# Side-chain swaps in an antibody against a WXG100 protein

The target is a WXG100 family type VII secretion target from Actinomycetes.

Target sequence: MNATQGMNVEEVRRMANQLRDAAEEITRIEQELTSGLEEVDWTGPDADRFRGEWSGEMVPALQQVRKAVEELGQTADSNAAEQEATSS

Starting antibody Fv, numbered sequentially along each chain: VH: QVQLVESGGGLVKPGGSLRLSCAASGFIRSLPYLNWVRQAPGKGLEWVGRILSKTNGYTTDHAAPVKGRFAISRDDSENTLYLQMNSLKTEDTAVYYCTTLLRDYDDNSERQYVVWGQGTMVTVSS VL: DIQMTQSPSSLSASVGDRVTITCRAGQSVRNLFNWYQQKPGKAPKLLIYAADKLQSGVPSRFSGSGSGTDFTLTISSLQREDFATYYCQQRRKGLSFGGGTKVEIK

Predicted starting complex, target first:
């Protein structure tokens, strides 16, 4: 199992790309829904509560997941680059 | 950070056509709206139009003075926004900007940024 | 289209003056409202977003207030670098800009 503590650099970089793509999709979903709520002609107490829950609870949760996914991608890239430099 | 760069401006005669491009340094598919804004020399800012995201069917809206003459499109895979200008008039002479809103959540607080390009000059003159 | 009526169209002021610029939207834009500063030959610079939130790097002498239809930009003590044209903007439905306020040195 010692060779598996190293890494397949190409596979790790492919996963890092997938993680970045996932973070971008989270961004896209959040911004689409935020902008949709800003534009929709919906008023009243239910609309106010939903906008408050969206901005106060849902957006922060999505941003936490996006940041974690981005950080995993950065870590994977850094580890792959370090391994490649060491192996050369 | 996304940067925007407009191109395609120039001198054109009335009745002519131009296509402006707005190249982005980052992905635009996550941007729900992309806008064109113009400013005639010595005048105020005037909205030209916008295009919505793929989720909203790339729906466009245009200001009344340009409706039917200008068309907005976006290519999310190339990160580029376009403005097709037809039947140009002397009153279309302006600097044309692309602009968009960005959101950033680095500290659990939302911060908003508005990105503008540097503009491209369109001169419609005989 | 949401019409934006900005006042005044121009004003003359001295360094240190308190300056107030107003903007009225033809229908409610809630807080989907920005203030910009523009100097000749440059793209507009965002000062205030969400009606009252100061953009990063903008001096604290700038402040915004209002919601719905009536909005105010205040410069508490005008500086030499603040002589510029100011625009309000709604972003609830498309974009609309006020006519601008040129702030000139007295």
């Amino acid at each position: 199992m010692n060779a598996t503590q190293g890494m397949n650099v190409e596979e790790v970089r492919r996963m890092a790309n997938q993680l970045r793509d996932a973070a971008e999709e989270i961004t896209r979903i959040e911004q689409e829904l935020t902008s949709g709520l800003e534009e929709v002609d919906w008023t009243g107490p239910d609309a106010d509560r939903f906008r408050g829950e969206w901005s106060g609870e849902m957006v922060p949760a999505l941003q936490q997941v996006r940041k974690a996914v981005e950080e995993l991608g950065q870590t994977a890239d850094s580890n792959a680059a370090e391994q490649e430099a060491t192996s050369s | 950070q996304v940067q925007l760069v407009e191109s395609g401006g120039g001198l054109v005669k009335p009745g002519g056509s131009l296509r402006l491009s707005c190249a982005a340094s980052g992905f635009i598919r996550s941007l729900p709206y992309l806008n064109w804004v113009r400013q005639a020399p010595g005048k105020g800012l005037e909205w030209v139009g916008r295009i919505l995201s793929k989720t909203n069917g790339y729906t466009t809206d245009h200001a009344a003075p340009v409706k039917g003459r200008f068309a907005i499109s976006r290519d999310d895979s190339e990160n580029t926004l376009y403005l097709q200008m037809n039947s140009l008039k002397t009153e279309d002479t302006a600097v044309y900007y692309c602009t968009t809103l960005l959101r950033d959540y680095d500290d659990n607080s939302e911060r908003q940024y508005v990105v503008w390009g540097q503009g491209t000059m369109v001169t419609v003159s005989s | 289209d949401i019409q934006m009526t900005q006042s005044p169209s121009s004003l003359s002021a001295s360094v240190g003056d308190r300056v107030t610029i107003t903007c009225r939207a033809g229908q409610s834009v809630r807080n989907l409202f920005n203030w910009y500063q523009q100097k000749p030959g440059k793209a507009p610079k965002l000062l205030i977003y969400a009606a009252d939130k100061l953009q990063s790097g903008v001096p604290s002498r700038f402040s915004g207030s209002g919601s719905g239809t009536d909005f105010t930009l205040t410069i508490s003590s005008l500086q030499r670098e603040d002589f510029a044209t100011y625009y309000c903007q709604q972003r609830r439905k498309g974009l609309s800009f006020g006519g601008g306020t040129k702030v000139e040195i007295k």

All structures and outcomes here come from computation, not from an assay.

## VH Ser30 to Tyr and Arg103 to Tyr

This pair seems to diminish predicted affinity sharply. In the starting design, VH Ser30 rests against target Arg28, and VH Arg103 forms a salt bridge with target Glu38. The mutant cannot be placed reliably, and neither swap can be blamed alone.

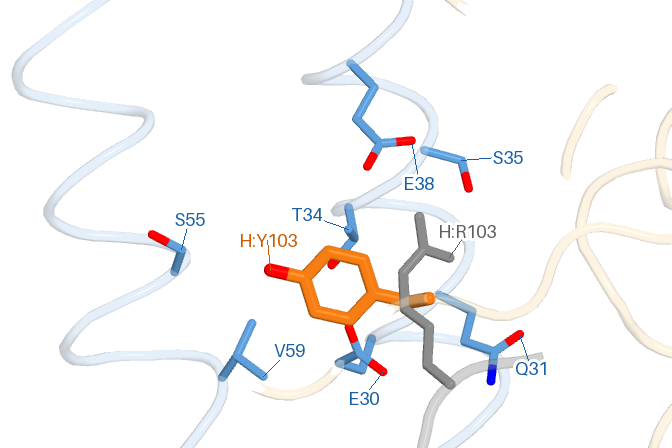
VH Arg103 to Tyr overlaid on the earlier pose near target Thr34 and Glu38, with the old side chain gray, the new orange and target residues blue. Throughout, dashed lines are the polar contacts of just the one model drawn; the description keeps to bonds found in a majority of the models.

## VH Thr55 to Ile and Arg103 to Pro

For this mutant, the interface is predicted to bind far worse, and no trustworthy pose emerges. Isoleucine lacks the hydroxyl of VH Thr55, which hydrogen-bonds to target Arg28. Proline cannot bridge to target Glu38 and may also distort CDR-H3.

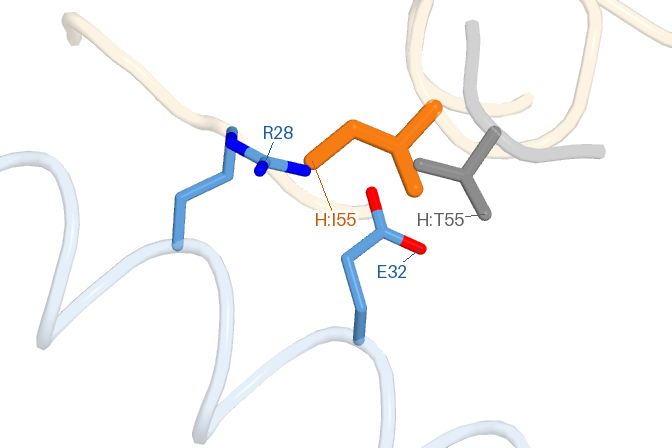
VH Thr55 to Ile overlaid on the earlier pose near target Arg28 and Glu32.

## VH Ser30 to Thr and Asn108 to Gly

With these swaps, the modelled association seems to improve. VH Thr30 keeps serine's contact with target Arg28 and also reaches Glu24 and Thr27, plausibly through its extra methyl group. VH Gly108 gives up only a glancing contact with target Gln64. Either may contribute, and both carry forward in the incumbent, the best design so far.

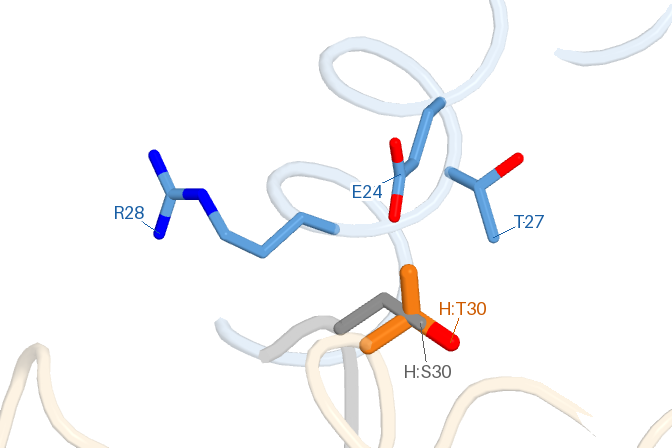
VH Ser30 to Thr beside target Glu24, Thr27 and Arg28.

## VH Arg103 to Tyr and Glu110 to Ile

No clear effect on affinity is expected. VH Tyr103 replaces the salt bridge to target Glu38 with a hydrogen bond and lies along Gln31, Thr34 and Ser35. VH Ile110 meets target Thr34 and Ser55, whereas glutamate had no steady partner. Losses elsewhere, including VH Arg50's bridge to target Glu39, may offset these gains. The incumbent stays.

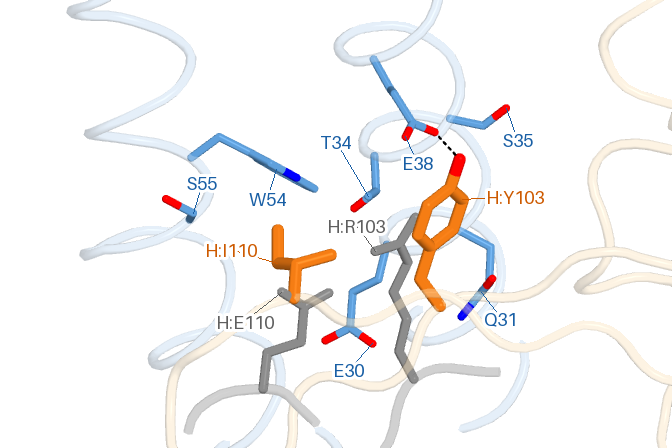
VH Arg103 to Tyr and Glu110 to Ile near target Thr34, Glu38 and Ser55.

## VH Thr30 to Gly and Thr55 to Ser

The model suggests that these swaps leave affinity much lower than before, with no dependable pose. Glycine removes the side chain lying against target Glu24, Thr27 and Arg28. Serine keeps a hydroxyl for target Arg28, so glycine is the likelier, though unproven, cause.

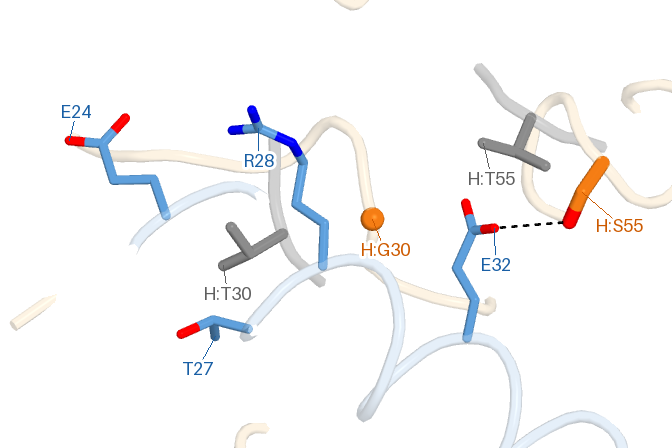
VH Thr30 to Gly and Thr55 to Ser near target Thr27, Arg28 and Glu32.

## VH Thr30 to Val and Arg103 to Ser

Per the model, this pair probably lowers affinity greatly. Valine preserves threonine's shape but not its hydroxyl, while serine lacks arginine's charge and reach toward target Thr34 and Glu38. Without a reliable pose, the cause remains uncertain.

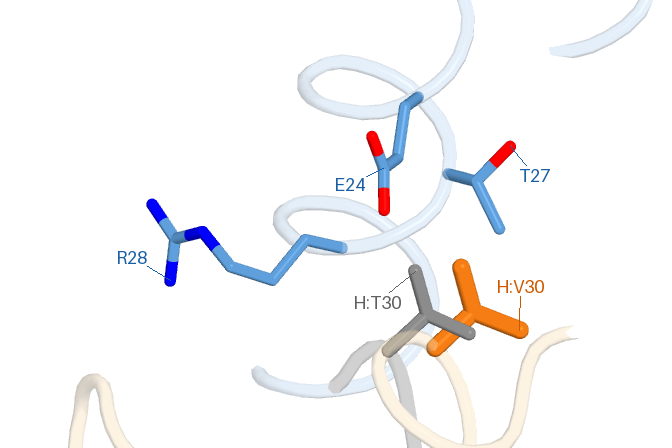
VH Thr30 to Val overlaid on the earlier pose near target Glu24, Thr27 and Arg28.

## VH Arg29 to Val and Ser53 to Ala; VL Leu32 to Thr and Arg91 to Leu

These swaps seem to diminish predicted affinity severely. In the incumbent, VH Arg29 pairs with target Glu24, VH Ser53 hydrogen-bonds to target Glu32, and both VL residues meet target Glu38. Depriving these carboxylates of partners may explain why no convincing complex appears.

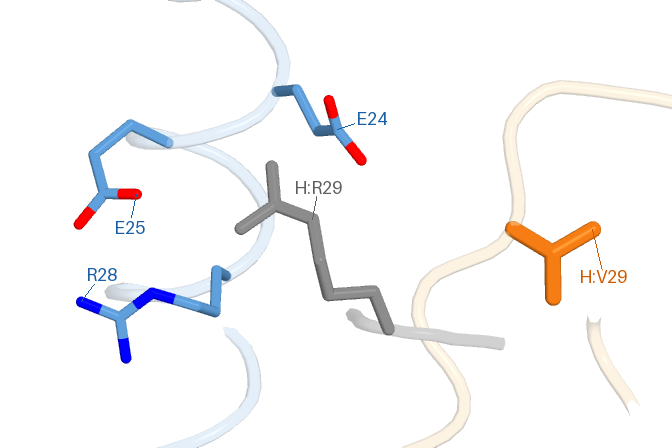
VH Arg29 to Val overlaid on the earlier pose near target Glu24, Glu25 and Arg28.

## VH Tyr105 to Leu and VL Arg92 to Gln

This mutant is predicted to bind far worse, and its placement is uncertain. VH Tyr105 hydrogen-bonds to target Glu30 and lies against Val59 and Gln63; leucine has neither its ring nor its hydroxyl. Neutral glutamine cannot reproduce VL Arg92's salt bridge to target Asp41.

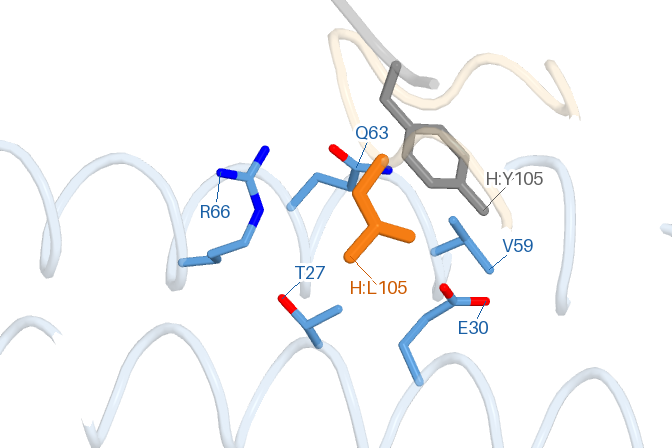
VH Tyr105 to Leu near target Glu30, Val59 and Gln63.

## VH Ser53 to Asn and Thr55 to Gln; VL Leu32 to His and Arg91 to Ser

With these swaps, the modelled association seems to deteriorate badly, leaving the pose unresolved. The larger VH amides may not fit where small hydroxyl side chains bond to target Glu32 and Arg28. The VL swaps alter the packing at target Glu38 and remove a countercharge.

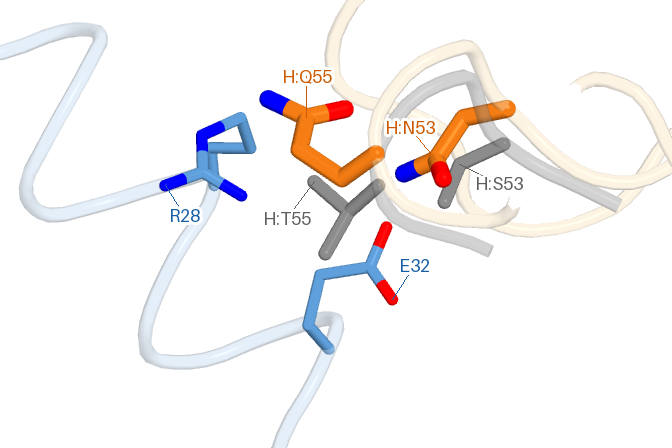
VH Ser53 to Asn and Thr55 to Gln overlaid on the earlier pose near target Arg28 and Glu32.

## VH Arg29 to Pro and Arg50 to Gly

The expected effect on affinity is strongly detrimental. These arginines form salt bridges with target Glu24 and Glu39, respectively. Their replacements carry no charge and may also disturb the backbone, though no reliable pose shows which matters.

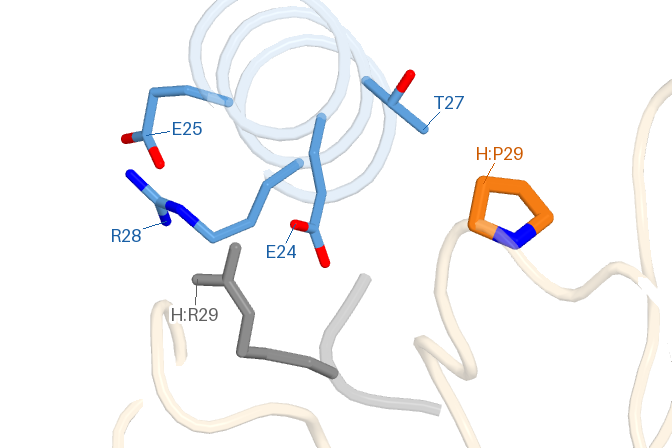
VH Arg29 to Pro overlaid on the earlier pose near target Glu24, Glu25 and Arg28.

## VH Asn56 to Arg, Leu102 to Ile, Arg103 to Tyr and Glu110 to Ile

The model suggests that this set leaves affinity higher than before. Where VH Asn56 only hydrogen-bonded to target Glu32, the longer, positive arginine bridges target Glu32 and Glu39 and bonds to Ser35. VH Ile102 newly brushes target Gln31.

VH Tyr103 and Ile110 repeat the contacts they made as a neutral pair, so the gain appears to need at least one of the other swaps. VH Arg56 is the likelier contributor, since it supplies target Glu39 with a partner as VH Arg50 lets go. All four swaps enter the incumbent.

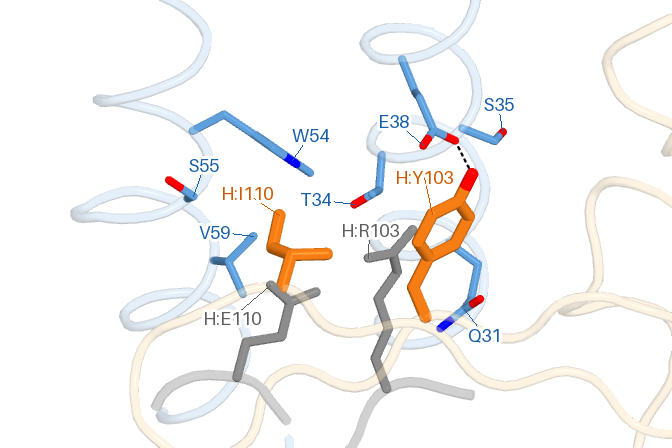
VH Arg103 to Tyr and Glu110 to Ile near target Gln31, Thr34, Glu38 and Ser55.

## VH Arg29 to Lys and Thr30 to Gly; VL Arg30 to Leu and Arg91 to Ser

Per the model, these swaps probably lower affinity steeply, and no credible pose results. Lysine retains a charge for target Glu24 and Glu25, but glycine offers no side chain to target Thr27 and Arg28. The VL swaps remove the arginines that bridge target Asp41 and Glu38 and hydrogen-bond to the nearby target backbone.

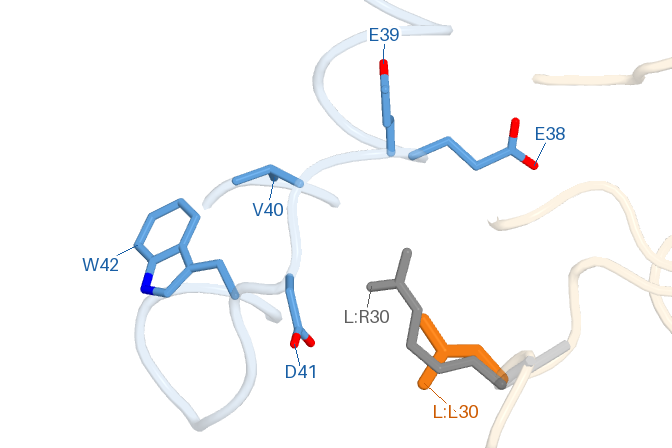
VL Arg30 to Leu overlaid on the earlier pose near target Glu38, Val40 and Asp41.

## VH Tyr103 to Asn and Ile110 to Leu

This pair seems to diminish predicted affinity greatly. Asparagine only grazes the target helix that tyrosine covered and loses the bond to Glu38. Leucine loses isoleucine's contacts with target Thr34 and Ser55. Both size and branching may matter on this surface.

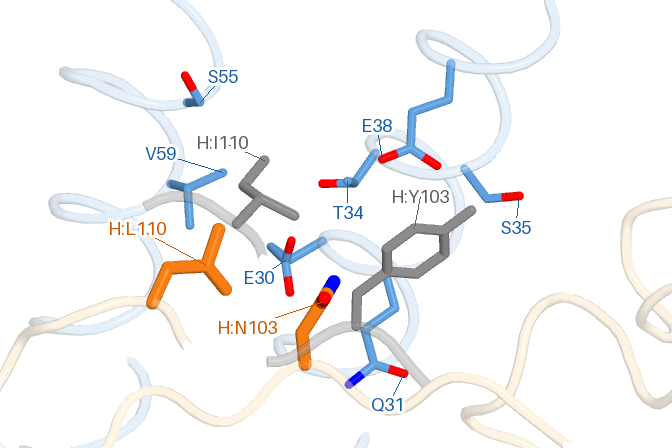
VH Tyr103 to Asn and Ile110 to Leu near target Gln31, Thr34 and Ser55.

## VH Arg29 to Tyr and Tyr105 to Gln

For this mutant, the interface is predicted to bind worse. VH Tyr29 leans on target Arg28 instead of bridging Glu24 and Glu25. VH Gln105 keeps target Gln63 but loses Glu30, Thr34 and Val59. VL Arg30 also loses its bridge to target Asp41, so the cost may be shared.

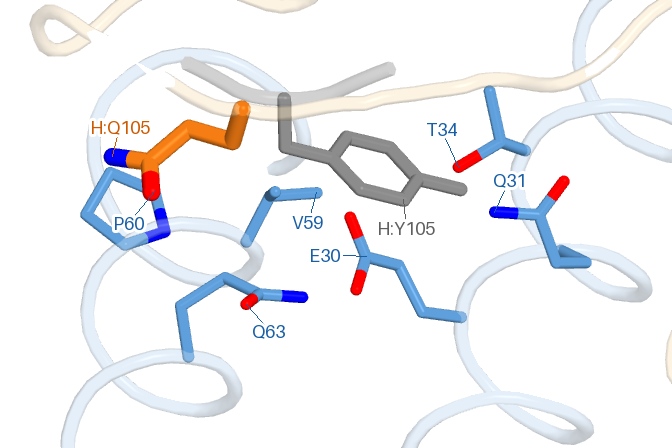
VH Tyr105 to Gln near target Glu30, Val59 and Gln63.

## VH Thr30 to Gln and Tyr103 to Asp

With these swaps, the modelled association seems to deteriorate sharply, and no pose is dependable. Aspartate replaces the ring with a negative charge that target Glu38 may repel. Glutamine may be too long for threonine's place against target Thr27 and Arg28.

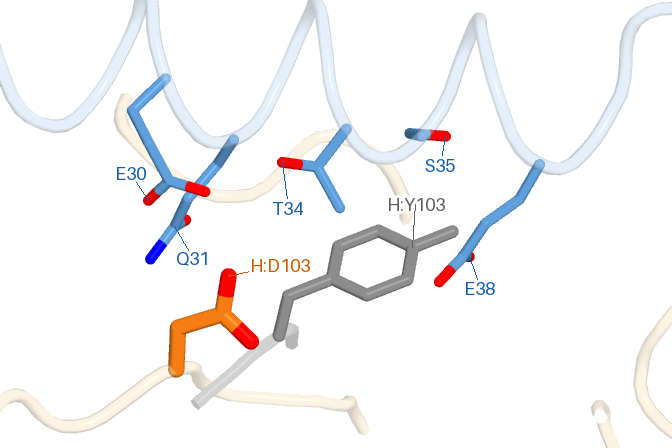
VH Tyr103 to Asp near target Glu30, Thr34 and Glu38.

## VH Ile28 to Met and Tyr33 to Phe

The expected effect on affinity is beneficial, although the contacts do not explain why. VH position 28 has no steady target partner before or after. VH Phe33 loses tyrosine's hydrogen bond to target Glu39 and only skims Ser35, while VH Arg56 releases target Glu32 and Ser35. Both swaps join the incumbent.

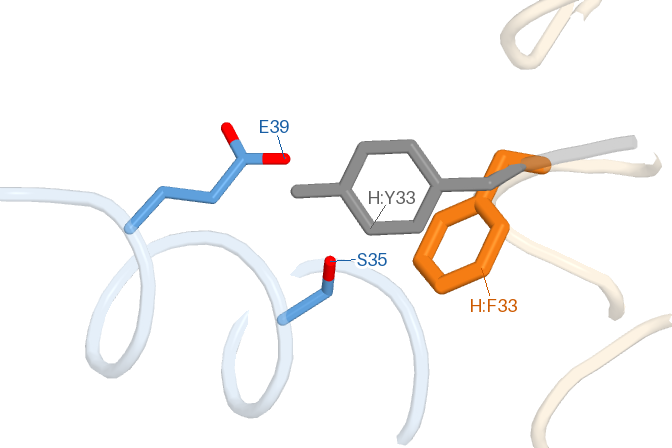
VH Tyr33 to Phe beside target Ser35 and Glu39.

## VH Phe33 to Leu and Ile102 to Val

The model suggests that this pair leaves affinity lower than before. Contacts remain marginal, with VH Leu33 near target Ser35 and Glu39 and VH Val102 near target Gln31, and offer no clear explanation. The smaller side chains might support the antibody's loops less well.

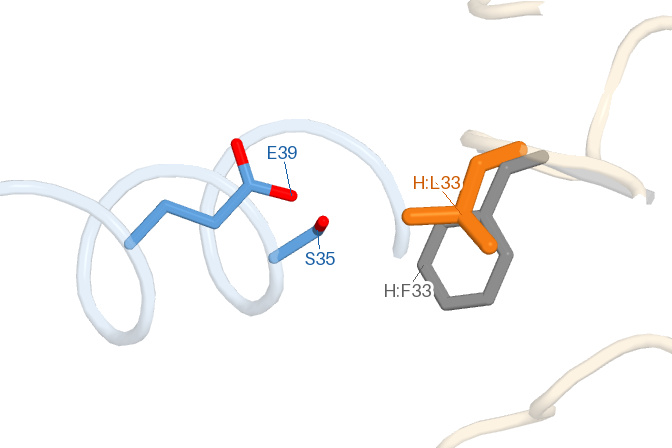
VH Phe33 to Leu beside target Ser35 and Glu39.

## The resulting design

The best design overall carries VH Ile28 to Met, Ser30 to Thr, Tyr33 to Phe, Asn56 to Arg, Leu102 to Ile, Arg103 to Tyr, Asn108 to Gly and Glu110 to Ile, with VL unchanged. It is predicted to bind far better than the start, with moderate confidence in the modelled interface.

Final sequence: VH: QVQLVESGGGLVKPGGSLRLSCAASGFMRTLPFLNWVRQAPGKGLEWVGRILSKTRGYTTDHAAPVKGRFAISRDDSENTLYLQMNSLKTEDTAVYYCTTLIYDYDDGSIRQYVVWGQGTMVTVSS VL: DIQMTQSPSSLSASVGDRVTITCRAGQSVRNLFNWYQQKPGKAPKLLIYAADKLQSGVPSRFSGSGSGTDFTLTISSLQREDFATYYCQQRRKGLSFGGGTKVEIK

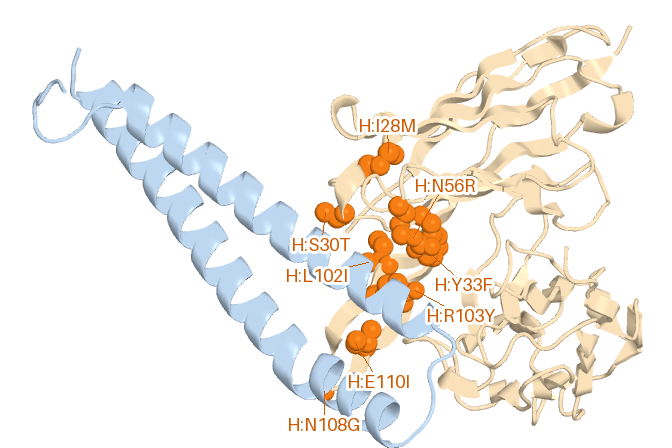
The final complex, with the target pale blue, the binder pale orange and side chains that differ from the start as orange spheres.

## What this target wants from a binder

The predictions favor arginines facing the target's acidic residues: VH Arg29 at target Asp21 and Glu24, VH Arg56 at Glu39, VL Arg91 at Glu38 and VL Arg92 at Asp41. Hydrogen bonds supplement these, from VH Ser53 to target Glu32, VH Gln112 to target Glu38 and VL Arg30 to the target backbone.

Along the helices, they favor aromatic and branched side chains: VH Tyr103 across target Gln31 to Glu38, VH Tyr105 against target Val59, Pro60 and Gln63, VH Ile110 against target Thr34 and Ser55, and VH Thr30 against target Thr27 and Arg28.

They disfavor combinations that strip charge from VH Arg29 or the VL arginines, replace VH Thr30 or Tyr105, or put a short or acidic residue at VH position 103. Because every mutant combines swaps, these single-position preferences remain inferences.